# Mutating a minibinder against a STAS/SEC14 domain

An exposed β-strand offers a binder backbone hydrogen bonds, but the side chains around it must also find compatible partners. On the STAS/SEC14 domain-containing protein from Sphingobium phenoxybenzoativorans, the site combined such a strand with a neighboring helix, mixing acidic and hydrophobic residues on one surface. All structures and outcomes described here were computed, and none was measured.

Target sequence: MTWKFSVDWDPDQLLIMVRCQGLWTMQDTEDFEAGVLNLLDLYQIKRFDMMVDLGLGLTQTAEVAARLMAVDEQFMKRGLRRRAAYSQSAMVRAQVTRLISGKEESRIFPEEETARQWLLAMRRSGVAPAELAHP

Starting 92-residue minibinder: MLKLSSTLSPGYVRVRIIAYLKDEPDKPKEEDLDVPSGDTIAEAIRLLLPGKRVVRMSFEVSDDGDYRIVVLDVKYENGKTWRYEIVEERLR

The binder's third strand paired with the target backbone between T2 and W9, while its first helix and fourth strand reached the target helix. Each trial mutated the current lead, initially this design, and was compared with it. All mutations refer to the binder.

## Trial 1: M57Q

M57Q left predicted binding essentially unchanged and was not retained. In the third strand, methionine had rested against target L39 and Y43. Glutamine kept the backbone bond to target W9 and the contact with Y43, to which it added a hydrogen bond, but lost L39. The polar gain may have offset the hydrophobic loss.

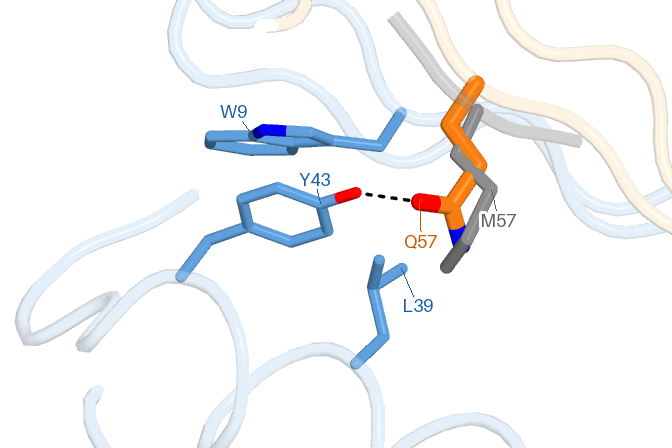
M57Q near target W9, L39 and Y43, with the old side chain gray, the new one orange and target residues blue. Only one of the repeated predictions is pictured each time, with dashes for its possible hydrogen bonds; some don't hold up in repeat predictions, and the text doesn't count them.

## Trial 2: F59T

F59T ranked worse and was discarded. The third-strand phenylalanine had lain against target F5, V7 and G35, with its backbone bonded to V7. The variant could not be placed reliably on the target. Small, polar threonine probably could not fill this hydrophobic space between strand and helix.

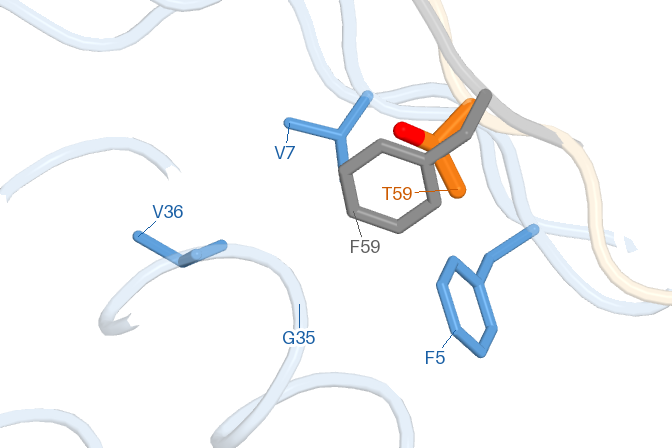
F59T beside target F5, V7, G35 and V36.

## Trial 3: R56E+R68Y

R56E+R68Y reduced predicted binding and was dropped. Binder R56, in the third strand, had formed salt bridges with target D8 and D10, as had R68, in the fourth, with target D28 and D31. No dependable complex emerged. Removing positive charge from both acidic patches was a likely cause, although the two effects were not separated.

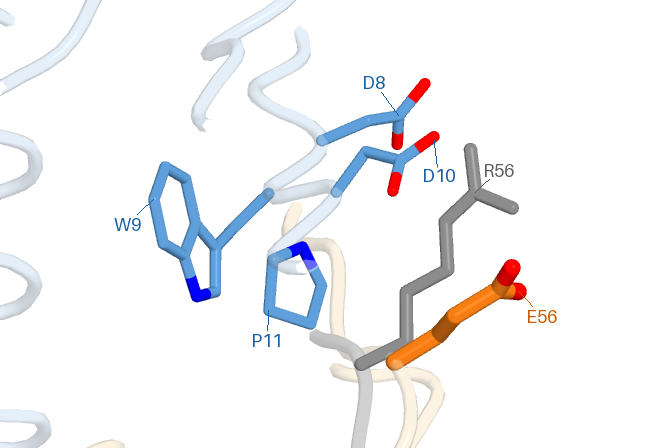
R56E with target D8, W9, D10 and P11.

## Trial 4: V55L+S62D

V55L+S62D was computed to be unfavorable, so the current lead stood. At opposite ends of the pairing strand, binder V55 had grazed target P11 and binder S62 had contacted target M1 and W3. The variant's placement was uncertain. Either larger side chain might have crowded the pairing.

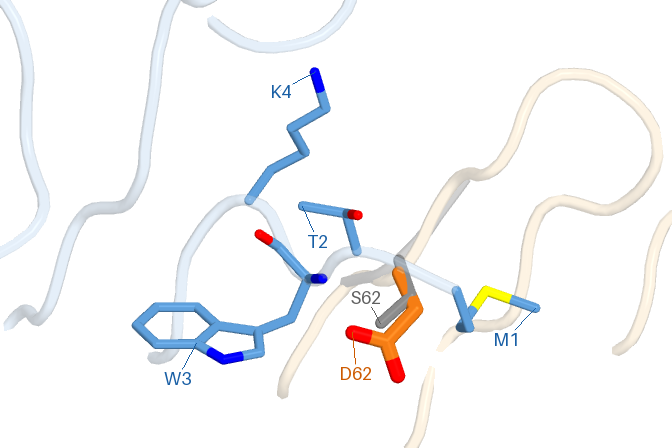
S62D alongside target M1, T2, W3 and K4.

## Trial 5: S58N+V61K

Predicted affinity was lower with S58N+V61K, which was set aside. Binder S58 had touched target D8, while binder V61 had lain against target F5 and made backbone bonds to K4 and F5. With no reliable binding arrangement to inspect, one possibility was that charged lysine suited the aromatic neighbor poorly. Asparagine, which tends to disfavor strands, could also have contributed.

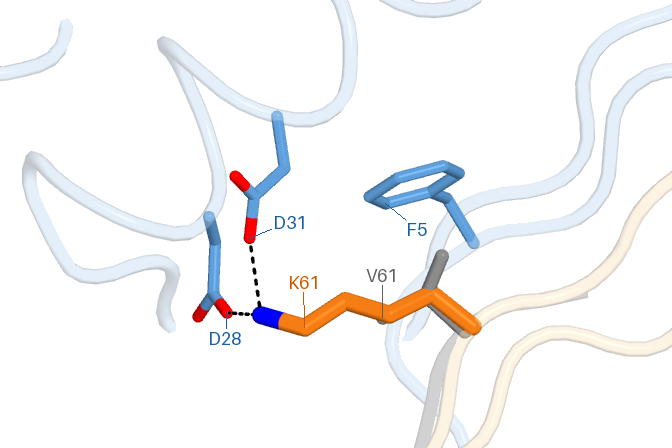
V61K near target F5, D28 and D31.

## Trial 6: R56Q

R56Q ranked worse and was not kept. Glutamine can donate hydrogen bonds but cannot reproduce arginine's salt bridges with target D8 and D10, and the predicted complex became uncertain. This single mutation suggested that positive charge, or arginine's reach, mattered here.

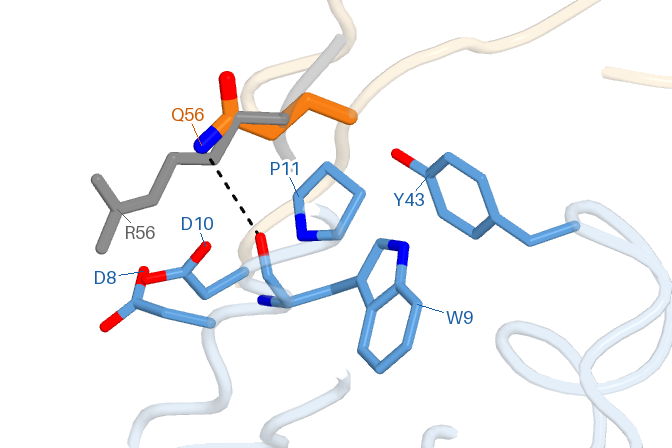
R56Q with target D8, W9, D10, P11 and Y43.

## Trial 7: F59I+S62N+D64E+R68T

Predicted binding was reduced by F59I+S62N+D64E+R68T, and the set was discarded. It removed the ring facing target F5, V7 and G35 and the charge facing target D28 and D31, while altering residues beside target M1. No clear docking arrangement resulted, and no single mutation could be blamed.

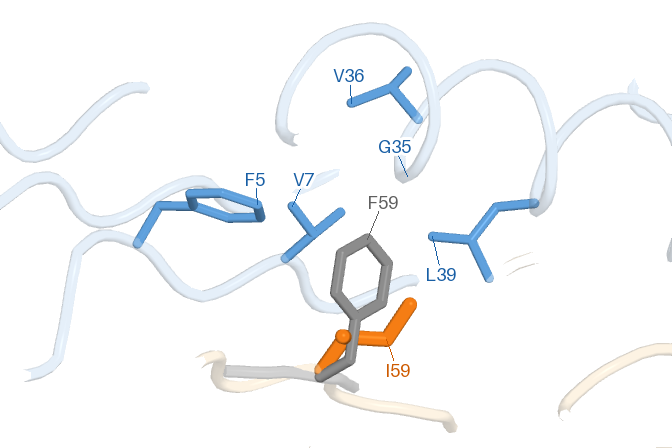
F59I among target F5, V7, G35, V36 and L39.

## Trial 8: E31F+S62G

E31F+S62G ranked better and became the current lead. Binder position 31, in the second strand, made no persistent target contact before or after. At position 62, serine's contact with target M1 and W3 gave way to glycine lightly brushing M1 through K4. Removing the side chain may have eased the strand pairing, but an indirect effect of E31F was also possible.

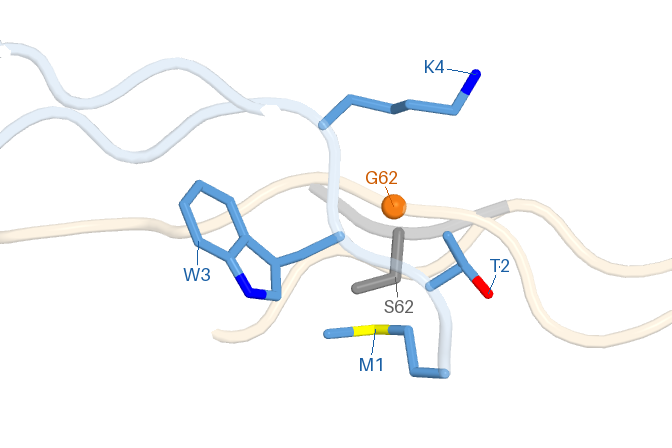
S62G next to target M1, T2, W3 and K4.

## Trial 9: M57Q

On this background, M57Q improved predicted binding and was carried forward. Methionine had contacted target L39, L42 and Y43. Glutamine again hydrogen-bonded to Y43 and preserved the backbone bond to target W9. The exchange closely resembled that in trial 1, so the contacts did not explain the different outcome; the mutation's value apparently depended on the surrounding sequence.

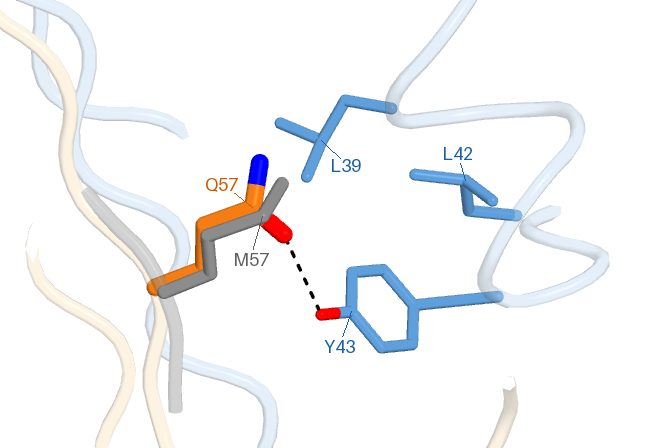
M57Q facing target L39, L42 and Y43.

## Trial 10: E43N+D64E

Predicted affinity was higher with E43N+D64E, and both mutations were retained. Binder position 43, in the first helix, had no lasting target contact in either form. At the end of the third strand, E64 touched target M1 more lightly than aspartate had, while binder D39 gained contact with target A34. Shedding a negative charge may have helped against this acidic target, though neither mutation was tested alone.

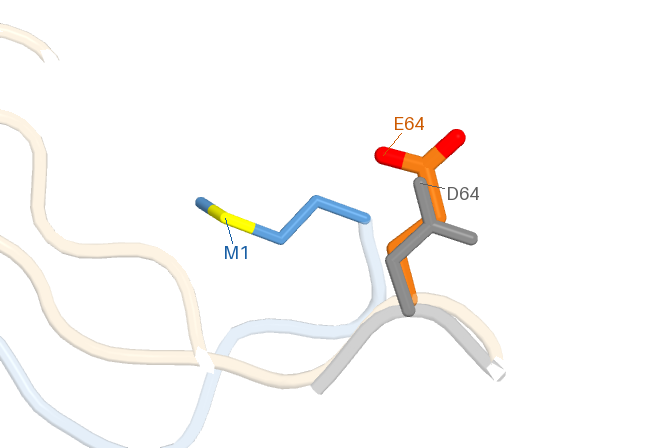
D64E near target M1.

## Trial 11: R46E+R56L+Q57E+F59L

R46E+R56L+Q57E+F59L ranked far worse and was rejected. In the current lead, binder R46 on the first helix had hydrogen-bonded to target N38, R56 to target D8, D10 and the W9 backbone, and Q57 to target Y43. Binder F59 had covered target V7 and G35. The variant had no trustworthy placement, plausibly because it combined a large shift toward negative charge with loss of the aromatic ring.

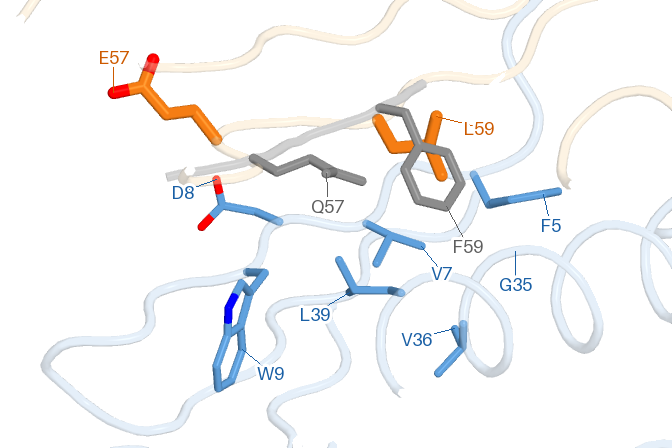
F59L and Q57E, overlaid on the earlier design's pose, with target F5, V7, D8, W9, G35, V36 and L39.

## Trial 12: F59I+R68K

F59I+R68K sharply reduced predicted binding and was not adopted. The mutations preserved hydrophobicity opposite target V7 and G35 and positive charge opposite target D28 and D31, yet the complex could not be modelled with confidence. Shape therefore seemed to matter at one or both positions: isoleucine lacks the flat ring, and lysine lacks arginine's broad hydrogen-bonding group.

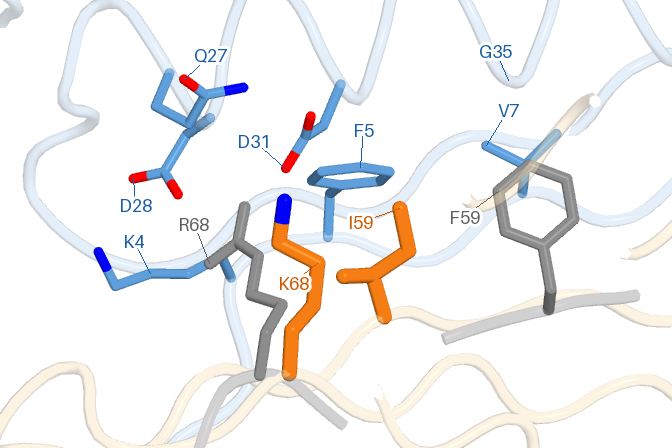
F59I and R68K, overlaid on the earlier design's pose, with target K4, F5, V7, Q27, D28, D31 and G35.

## Trial 13: L8A+I69V

With L8A+I69V, predicted affinity was about the same, and the current lead remained. Binder loop position 8 made no consistent target contact. In the fourth strand, valine touched target M1 as isoleucine had, suggesting that the extra carbon was dispensable.

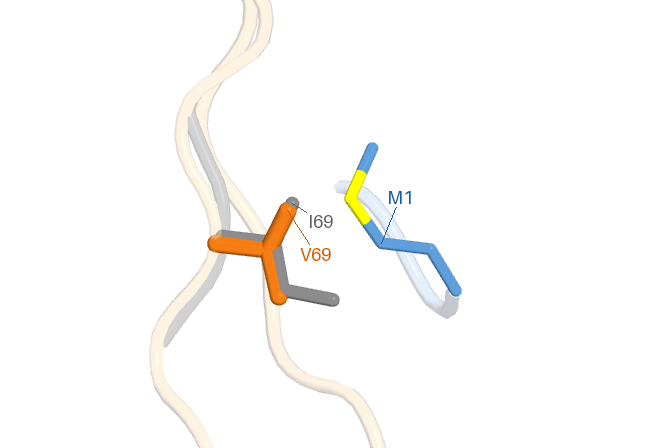
I69V beside target M1.

## Trial 14: D66E+E88M

D66E+E88M was computed to be favorable and joined the current lead. Neither binder position 66, in a loop, nor 88, in the fifth strand, engaged the target persistently before or after. Contacts thus left the gain unexplained, although reduced negative charge or an effect on the binder's fold was possible.

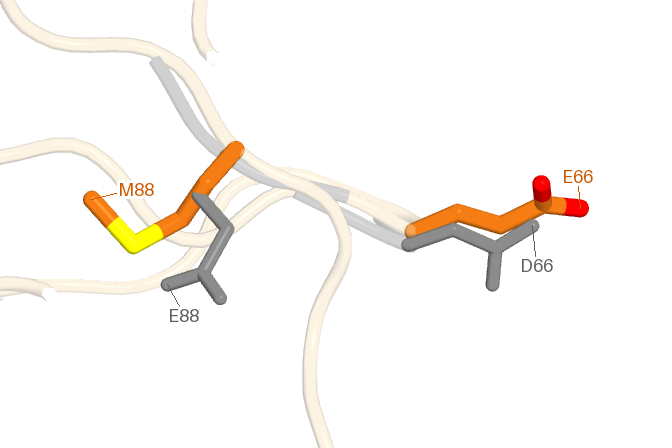
D66E and E88M, with no target residue close enough to be drawn.

## Trial 15: I41V

I41V ranked about level with the current lead and was not kept. This first-helix position still contacted target D31, and binder R46 gained a packing contact with target N38. The smaller branched side chain appeared sufficient.

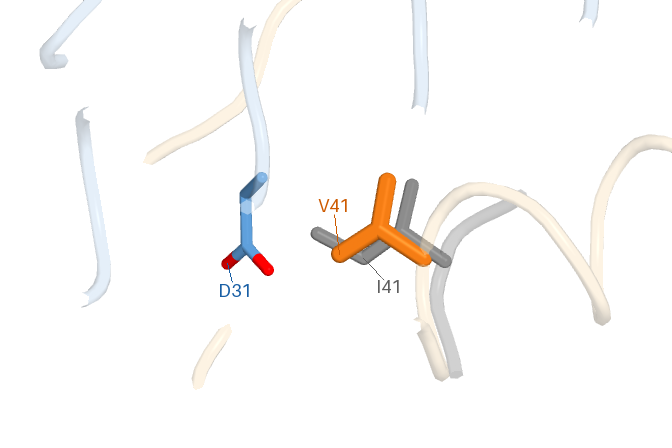
I41V against target D31.

## Trial 16: L2I+I41V+P50E+L91R

L2I+I41V+P50E+L91R improved predicted binding and was accepted. Binder V41 kept the contact with target D31. In the binder's loops, position 2 made no regular contact, E50 newly grazed target L42, and R91 skimmed target Q27 as leucine had. Binder V71 gained contact with target M1, while binder R46 lost its hydrogen bond to target N38. I41V alone had been neutral, so the gain probably involved the other mutations, but the contacts singled out none.

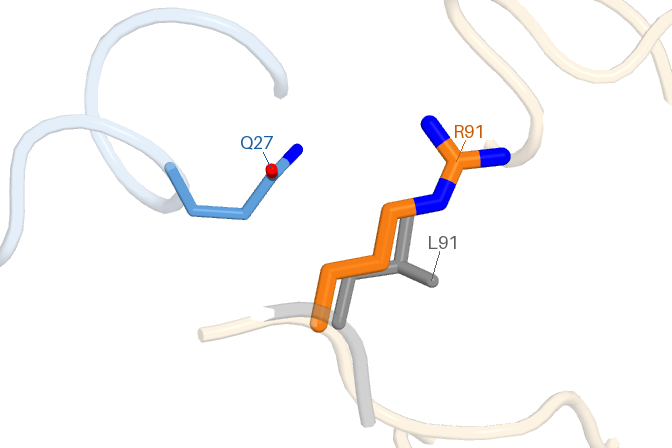
L91R near target Q27.

## Final design and interface preferences

The trial 16 design was the best overall. It ranked far better than the start, had a confidently predicted interface, and carried L2I+E31F+I41V+E43N+P50E+M57Q+S62G+D64E+D66E+E88M+L91R.

Final sequence: MIKLSSTLSPGYVRVRIIAYLKDEPDKPKEFDLDVPSGDTVANAIRLLLEGKRVVRQSFEVGDEGEYRIVVLDVKYENGKTWRYEIVMERRR

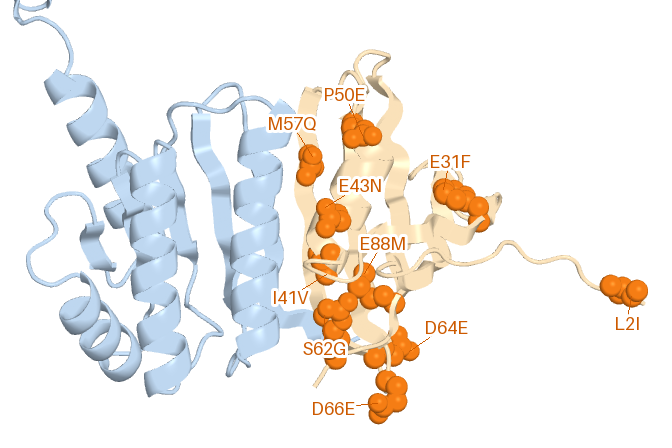
The final complex, with the target pale blue, the binder pale orange and side chains that differ from the start as orange spheres.

The predictions favored a strand paired with the target's edge through binder positions 57, 59, 61 and 63. Along it, they favored arginine at 56 for target D8 and D10, and phenylalanine at 59 over target V7 and G35; single mutations supported both. Glutamine at 57, hydrogen-bonded to target Y43, was neutral or favorable depending on the background.

Evidence from combined mutations also pointed to arginine at binder position 68 for target D28 and D31, valine at 61 against target F5, and glycine at 62. Binder L49 and V54 supplied hydrophobic contact with target L42 and Y43, while positions 41 and 69 accepted isoleucine or valine. The changes to avoid, by these predictions, were removal of the charge at 56 or the ring at 59 and, less certainly, replacement of R68, lysine at 61, or a side chain larger than serine at 62.